Biochemist: One residue stands out on this target, YojE from Bacillales: a glutamate at the edge of a helix, which four consecutive residues of the starting nanobody all contact. More glutamates line the helices around it, and a loop runs alongside. Here are the two chains, each numbered sequentially from its first residue.
Target, YojE (possibly one domain of it): MEKENVNYQQLLEEYRSIWNNRLLTAKDQTSEETLIQAIKRELLDENSHPRIRKDKYEKFYSAVKRVTASQISNESKVKFIEMHIEMMEEIS
Starting nanobody: EVQLVESGGGLVQAGGSLGLSCSASGLTFRKHGMGWYRQAPGKQREFVARIGVYGDTKYADTVKGRFTISRDNAKNTVYLQMNSLKPEDTAVYYCSSINMLNEEYWGQGTLVTVSS

Co-folded model of the target and the binder:
């Protein structure tokens, strides 16, 4: 099994800062799983009332713009974008 | 239909080791976070270990340093290697999966008995 050598706790902290979102990690969730669920909620606009939810493609575009404009490393930017792409495949 | 089937449970003496396996079918395994939970008689189910879609891990404090979770995506299998077993590790061990949409599935459990 091949694994990437990624620090998901760091990625989660970066996500919290970029989105100004205090994500709580459950005692039985990895940092990776917490981050995946945060990305899902954001792309599906789940915190908005269903009648006013933005479309997932609009949210994806906005997420990419926010990530690329942020002051995190290029490696983190690529990883965030990859995770957003994979989530788009799941919710499509 | 999603199925998770645990195996490898049994009787082992304190200080011993035991490896559990959980085979998954009916799902896209590489897209599921996998985990192990356990329940002793008369107690609430408790978290043991999880491994995420990309391989990040987390352990309960009571098992850190003694238990190791791993996964083999080619075999659709998650493992729990349990070392330095103690009588308080006696429980039914359950495999769980959570897909990227947070849908949760459970196995039937396998009994681990650690004798003193």
């Amino acid at each position: 099994m091949e694994k990437e050598n990624v620090n998901y706790q760091q990625l989660l902290e970066e996500y919290r800062s970029i989105w100004n979102n205090r994500l709580l990690t459950a005692k039985d969730q990895t940092s990776e799983e917490t981050l995946i669920q945060a990305i899902k909620r954001e792309l599906l606009d789940e915190n908005s009332h269903p009648r006013i939810r933005k479309d997932k493609y609009e949210k994806f575009y906005s997420a990419v713009k926010r990530v690329t404009a942020s002051q995190i490393s290029n490696e983190s930017k690529v990883k965030f974008i990859e995770m957003h792409i994979e989530m788009m495949e799941e919710i499509s | 239909e999603v199925q998770l089937v645990e195996s490898g449970g049994g009787l082992v003496q304190a200080g011993g080791s035991l490896g559990l396996s959980c085979s998954a079918s009916g799902l896209t395994f590489r897209k599921h976070g996998m985990g192990w939970y356990r329940q002793a008689p008369g107690k609430q189910r408790e978290f043991v270990a999880r491994i995420g879609v990309y391989g990040d891990t987390k352990y309960a404090d009571t098992v850190k340093g003694r238990f190791t979770i791993s996964r083999d995506n080619a075999k659709n299998t998650v493992y729990l290697q349990m070392n330095s077993l103690k009588p308080e590790d006696t429980a039914v061990y359950y495999c769980s999966s959570i897909n990227m949409l947070n849908e949760e599935y459970w196995g039937q459990g396998t009994l681990v008995t650690v004798s003193s």

Structural biologist: That glutamate is E32 of the target. Every structure and every binding outcome we discuss is computed; nothing has been measured. In the starting model, binder residues 53 to 56 in CDR2 gather around E32, R50 pairs with target E33, K31 in CDR1 pairs with target E90, and K58 reaches the loop at A26 to T30. M100 in CDR3 lies against I36, E86, M87 and E90.

Biochemist: The first candidate carries two replacements, T57I at the end of CDR2 and I98T at the start of CDR3. How does it fare?

Structural biologist: It ranks higher than the start, so both replacements enter the baseline. The contacts don't say why: residue 57 only grazes target T30 before and after, and residue 98 has no steady target contact either way. Any benefit may be indirect, and the two can't be separated.

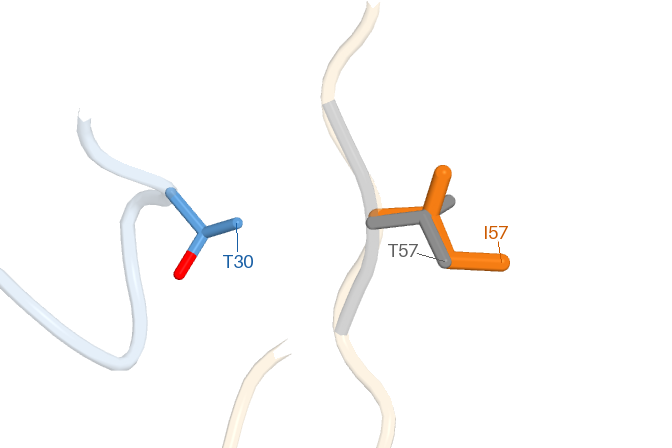
Close-up of T57I near target T30, with the old side chain in gray, the new one in orange and the target in blue. Dashes in these pictures mark polar contacts in a single prediction; the text goes by what most predictions agree on, which may be fewer bonds.

Biochemist: Next is G52A, alone, in CDR2. Glycine there has only marginal contact with target T30, E32 and E33. What does one methyl group do?

Structural biologist: The replacement is predicted to strengthen binding, and A52 joins the baseline. Alanine now rests against T30, E32 and E33. A likely reason is that the small side chain fills space glycine leaves empty.

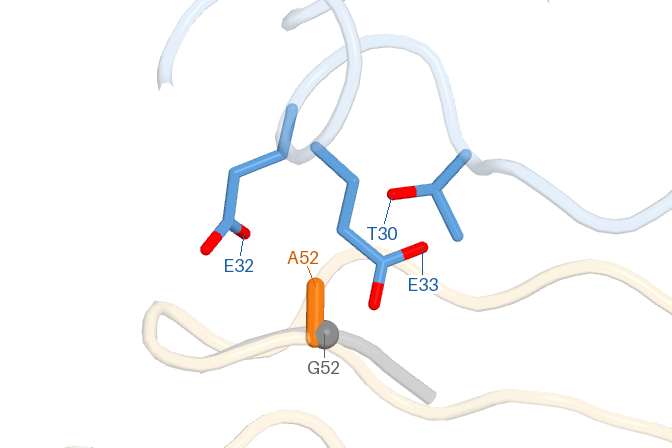
Close-up of G52A with target residues T30, E32 and E33.

Biochemist: Now A52V comes together with Y54F. Y54 lies against target Y8, E32, I36 and M83, and its backbone hydrogen-bonds to E32. Valine is bulkier than alanine, and phenylalanine lacks tyrosine's hydroxyl.

Structural biologist: The pair is predicted to be strongly harmful, so the baseline stands. The model finds no reliable placement for this candidate, which leaves no new contacts to compare. Valine's extra bulk at 52 may be part of the problem, but the pair doesn't show which replacement matters.

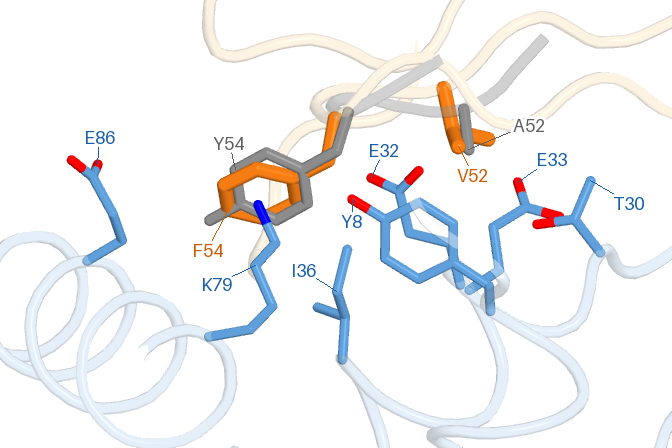
Close-up of Y54F and A52V with target residues Y8, T30, E32, E33, I36, K79 and E86.

Biochemist: E103N removes a negative charge from CDR3. Does the target notice?

Structural biologist: Hardly: predicted affinity is about the same, and the replacement is not carried forward. Neither E103 nor N103 has a steady contact with the target, which fits a neutral result.

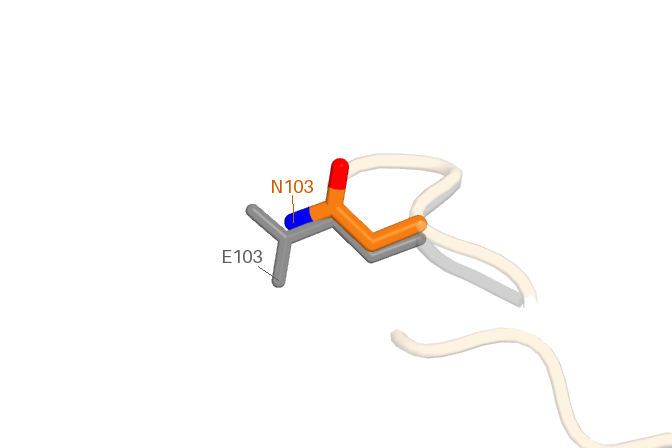
Close-up of E103N, where no target residue is close enough to be drawn.

Biochemist: A52S and M100F come next. Serine is close to alanine in size but polar; phenylalanine swaps a flexible side chain for a flat aromatic one.

Structural biologist: This candidate ranks lower than the baseline, which is kept. S52 keeps alanine's contacts and adds a hydrogen bond to target E32, while F100 keeps all of methionine's. The losses are elsewhere: R30's salt bridge with E86, V53's contact with I36 and Y54's with Y8. Those may contribute, but neither replacement can be singled out.

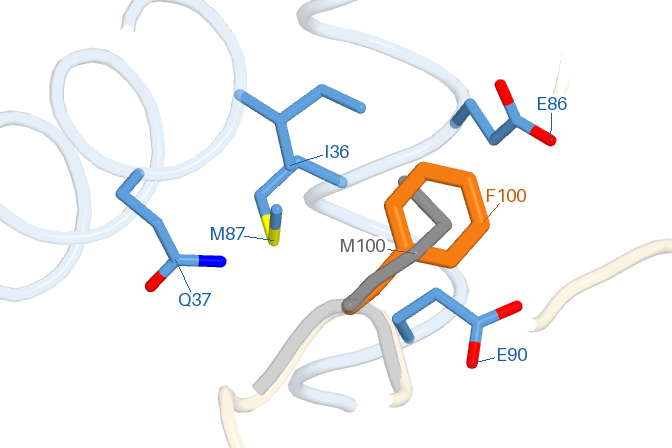
Close-up of M100F with target residues I36, Q37, E86, M87 and E90.

Biochemist: G33R puts a positive charge in CDR1 near target E33, and D56E lengthens an acid in CDR2. D56 touches Y8, T30 and E32, and its side chain hydrogen-bonds to the backbone of S31 and E32.

Structural biologist: The calculation strongly disfavors the pair, and the baseline is unchanged. R33 does form a salt bridge with E33, and E56 keeps its backbone partners and adds a hydrogen bond to T30. But E56 also brings its negative charge close to E32, and framework residues Y37 and F47 lose their contacts with D28. Repulsion at E32 may be one cost; new salt bridges clearly don't guarantee a better prediction.

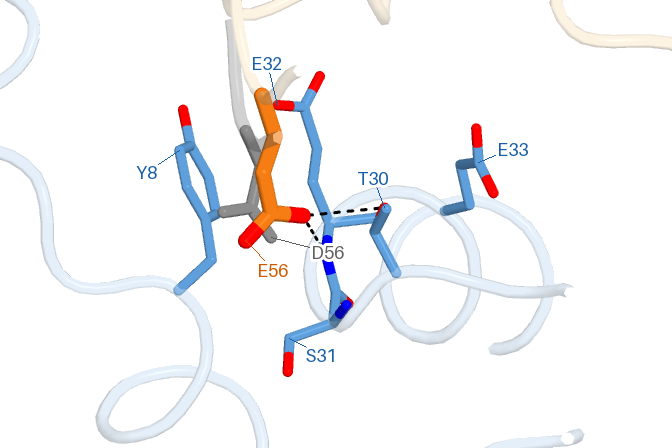
Close-up of D56E with target residues Y8, T30, S31, E32 and E33.

Biochemist: V53I and Y54H change two neighbors in CDR2. V53 touches I36 and gives E32 a backbone hydrogen bond. Histidine is smaller and more polar than tyrosine.

Structural biologist: Together they are predicted to be helpful, and both enter the baseline. H54 keeps the backbone hydrogen bond to E32 and gains one to E86, but gives up tyrosine's contacts with Y8, I36 and M83. I53 touches the target only lightly. With contacts both gained and lost, the model doesn't clearly explain the improvement, nor which replacement earns it.

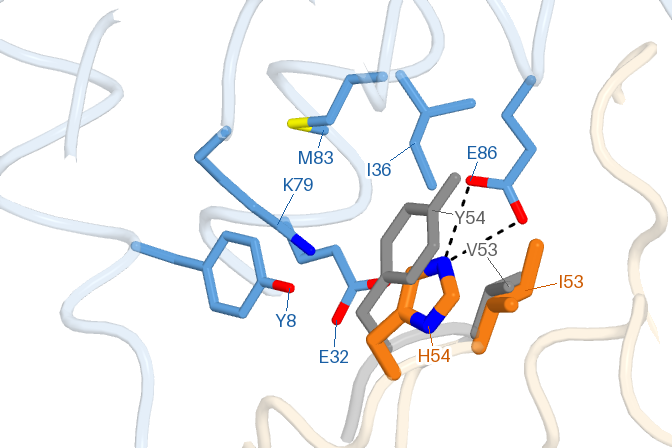
Close-up of Y54H and V53I with target residues Y8, E32, I36, K79, M83 and E86.

Biochemist: A52L enlarges position 52 again, this time with N99Q in CDR3, where N99 just reaches target Q37.

Structural biologist: Predicted affinity is far lower, so A52 and N99 stay. Again the model gives no reliable placement. Leucine, like valine, may be too large for the space beside T30, E32 and E33, though both were tested with a partner.

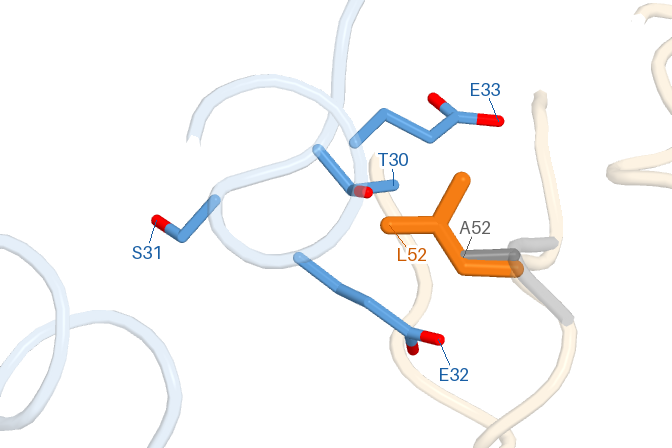
Close-up of A52L, laid onto the earlier design's pose, with target residues T30, S31, E32 and E33.

Biochemist: With H54 in the baseline, H54K offers a full positive charge to an acidic surface. D56A, in the same candidate, trims the aspartate to a methyl group.

Structural biologist: That combination is predicted to weaken binding greatly, and it is dropped. K54 does gain a salt bridge with E86 and touches E4 and Y8. A56, however, loses the side-chain hydrogen bonds to the backbone of S31 and E32. Losing that polar anchor may outweigh the new charge pair.

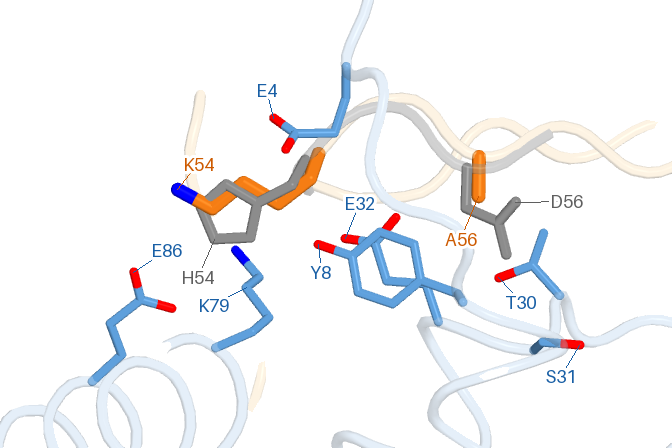
Close-up of H54K and D56A with target residues E4, Y8, T30, S31, E32, K79 and E86.

Biochemist: A52G and H54Y restore the starting residues at both positions, while I53 stays. Does tyrosine do better in this setting?

Structural biologist: The candidate ranks lower, and the baseline holds. Y54 recovers Y8, I36 and M83 and still hydrogen-bonds to E86, so it makes more contacts than H54. G52 loses alanine's contact with T30 and has only light contact with E32 and E33. That loss may matter, in line with G52A alone, but the share due to Y54 is unknown.

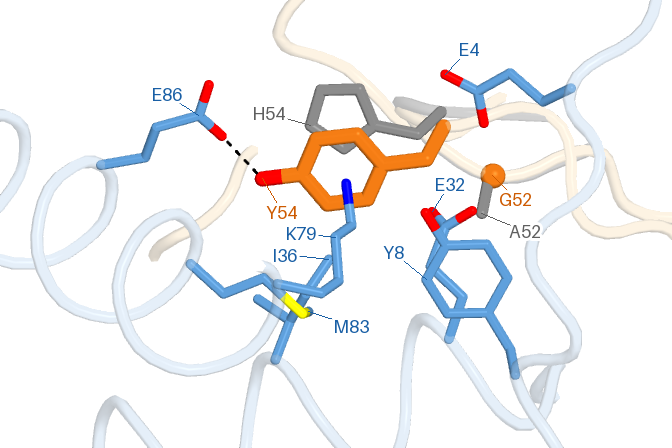
Close-up of H54Y and A52G with target residues E4, Y8, E32, I36, K79, M83 and E86.

Biochemist: D56Q gives a longer, neutral side chain in CDR2, and M100Y puts another aromatic at the CDR3 position facing I36.

Structural biologist: The calculation disfavors this pair, so neither is kept. Q56 holds the backbone of S31 and E32 and adds a hydrogen bond to T30. Y100 loses contact with E86, and H54 loses its hydrogen bond to E86. The weakened link to E86 is a possible reason, but either replacement could be behind it.

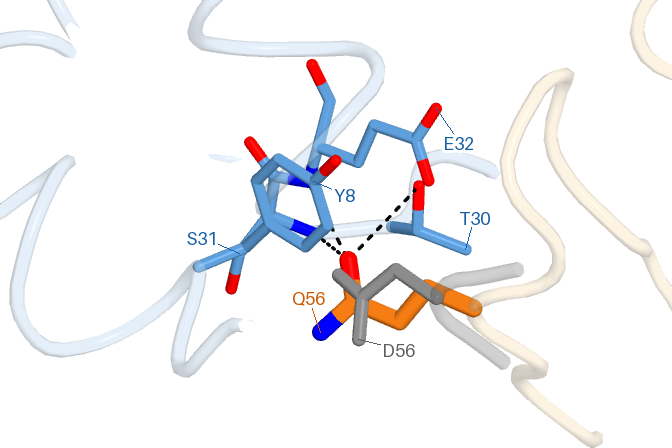
Close-up of D56Q with target residues Y8, T30, S31 and E32.

Biochemist: D56E returns, now by itself. It keeps the charge and adds length.

Structural biologist: On its own it is predicted to be harmful, and D56 remains. E56 still hydrogen-bonds to the backbone of S31 and E32, and to T30, but its own backbone loses its bond to E32. H54 also lets go of E86. The longer side chain places its negative charge near E32, so repulsion is a reasonable inference.

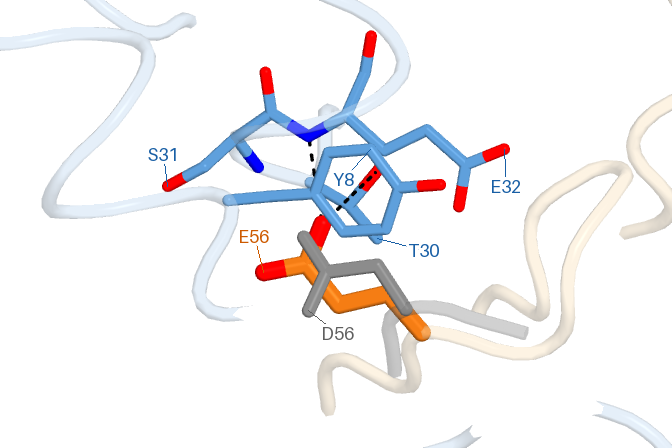
Close-up of D56E with target residues Y8, T30, S31 and E32.

Biochemist: R50L removes the charge that pairs with target E33. N102I, in CDR3, replaces a polar residue that rests against Q37.

Structural biologist: Predicted affinity drops sharply, and both original residues stay. L50 still touches E33, along with Q29 and T30, but can't form the salt bridge. I102 loses Q37, as does the backbone of M100. The missing charge pair is a likely contributor, though N102I clouds the comparison.

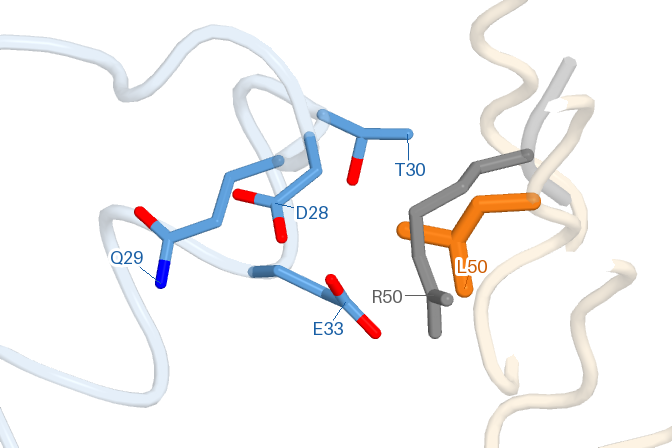
Close-up of R50L with target residues D28, Q29, T30 and E33.

Biochemist: A52D and D56N move the negative charge, in effect, from position 56 to position 52.

Structural biologist: The candidate ranks lower, leaving the baseline as it was. D52 gains a hydrogen bond to T30 but sits close to E32 with the same charge. N56 loses Y8 and the hydrogen bonds to the backbone of S31 and E32, while H54 loses both of its own, to E32 and E86. An acid seems better placed at 56 than at 52, although the two effects are not separated.

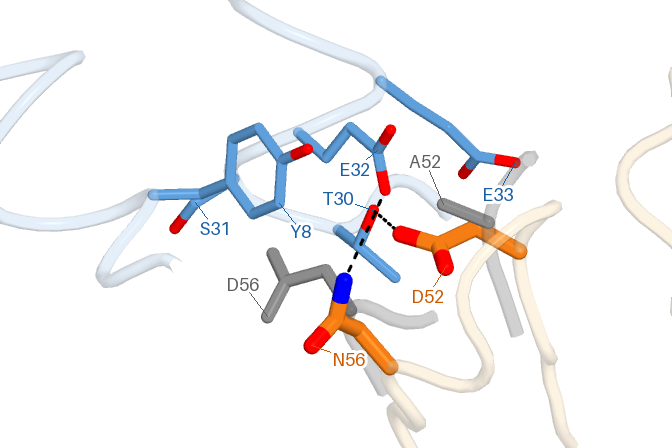
Close-up of D56N and A52D with target residues Y8, T30, S31, E32 and E33.

Biochemist: R50F tests position 50 alone, with a large aromatic in place of the arginine.

Structural biologist: It is predicted to be severely harmful, and R50 stays. F50 still lies against E33, but the salt bridge is gone, and A52 loses T30 and E33. Contact without a positive charge is apparently not enough beside this glutamate.

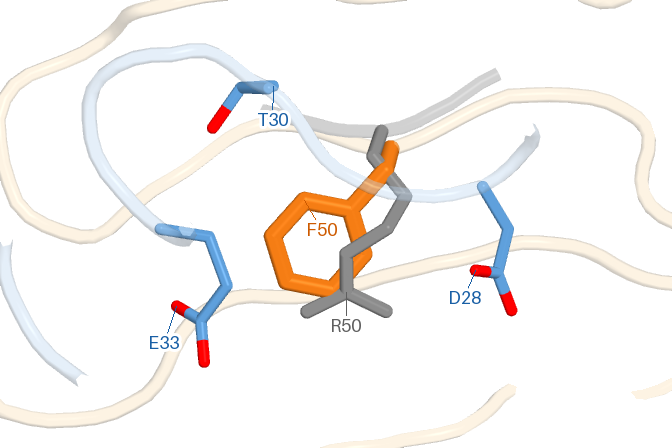
Close-up of R50F with target residues D28, T30 and E33.

Biochemist: K58Y replaces the CDR2 lysine whose side chain hydrogen-bonds to the backbone of A26, K27 and Q29. G33T comes with it in CDR1.

Structural biologist: The pair is strongly disfavored by the calculation and is not adopted. Y58 rests against D28 and T30 but makes none of lysine's hydrogen bonds to the loop. T33 touches E33, while R50 loses some of its contact there. Losing lysine's polar grip is a plausible cause, with G33T as a possible second one.

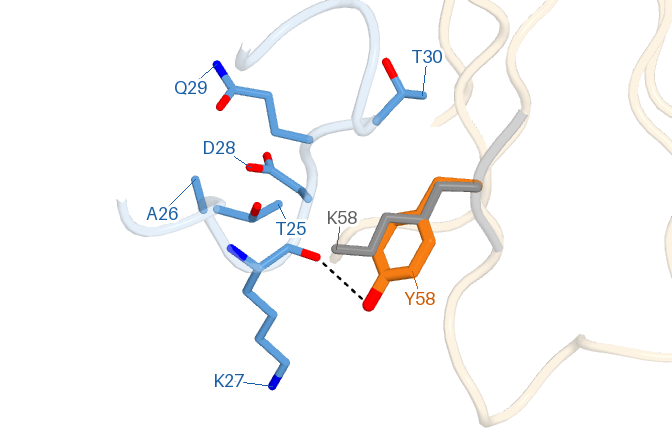
Close-up of K58Y with target residues T25, A26, K27, D28, Q29 and T30.

Biochemist: K31I takes away the CDR1 lysine paired with E90. L101Y enlarges the CDR3 leucine that lies against K40.

Structural biologist: Binding is predicted to be much weaker, and the baseline keeps K31 and L101. No reliable placement emerges, so there are no new contacts to read. Isoleucine can't form a salt bridge with E90, which may count against it, but L101Y is not cleared.

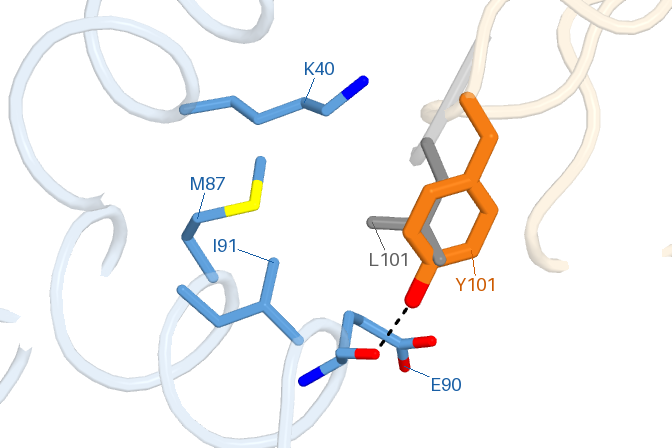
Close-up of L101Y with target residues K40, M87, E90 and I91.

Biochemist: L101Y also appears with N99R, which adds a positive charge to CDR3 while K31 stays in place.

Structural biologist: This candidate is predicted to weaken binding, so neither replacement is kept. R99 forms a salt bridge with E90, and Y101 spreads over K40, M87, E90 and I91. Meanwhile M100's backbone bond to Q37 and N102's contact with Q37 are lost. That shift may offset the gains, but the contacts don't settle it.

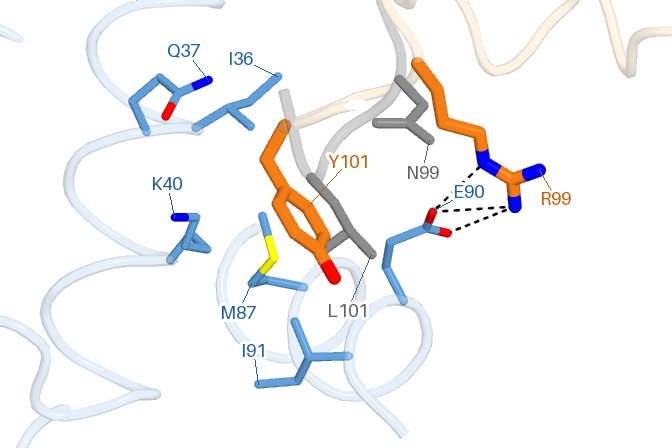
Close-up of L101Y and N99R with target residues I36, Q37, K40, M87, E90 and I91.

Biochemist: Which design comes out on top?

Structural biologist: The baseline with T57I, I98T, G52A, V53I and Y54H. It ranks far higher than the start, and its interface is modelled with confidence.
Final design: EVQLVESGGGLVQAGGSLGLSCSASGLTFRKHGMGWYRQAPGKQREFVARIAIHGDIKYADTVKGRFTISRDNAKNTVYLQMNSLKPEDTAVYYCSSTNMLNEEYWGQGTLVTVSS

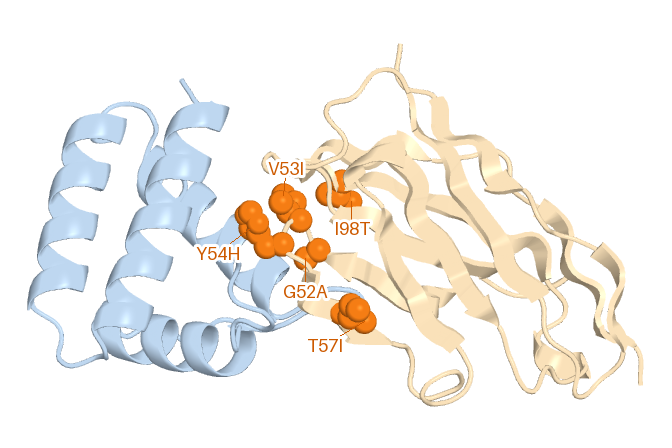
The whole final complex, with the target in pale blue, the binder in pale orange and the side chains that differ from the start as orange spheres.

Biochemist: So what does this target want from a binder?

Structural biologist: The predictions favor positive charge at set points along an acidic surface. R50 facing E33 has the clearest support: phenylalanine alone is strongly disfavored, and leucine fares badly in a pair. K31 facing E90 and K58 on the A26 to Q29 backbone look important too, but each was replaced only alongside another residue.

Position 52 favors a small, uncharged side chain. Alanine beats glycine on its own, while serine, aspartate, valine and leucine all appear in weaker pairs. Position 56 favors a short acid, even beside E32, because its side chain can hold the backbone of S31 and E32. Glutamate is worse alone, and alanine, asparagine and glutamine do no better in pairs.

At 54, histidine is favored together with I53, though its own share is unproven. In CDR3, M100 suits the surface formed by I36, M87 and E90, and both aromatics tried there sit in weaker candidates, as does tyrosine at 101. Position 103 appears free to vary.

What to avoid, then, is bulk at 52, negative charge crowding E32, and loss of the arginine at 50. Nor should contacts simply be counted: several candidates gain salt bridges or hydrogen bonds and still rank lower.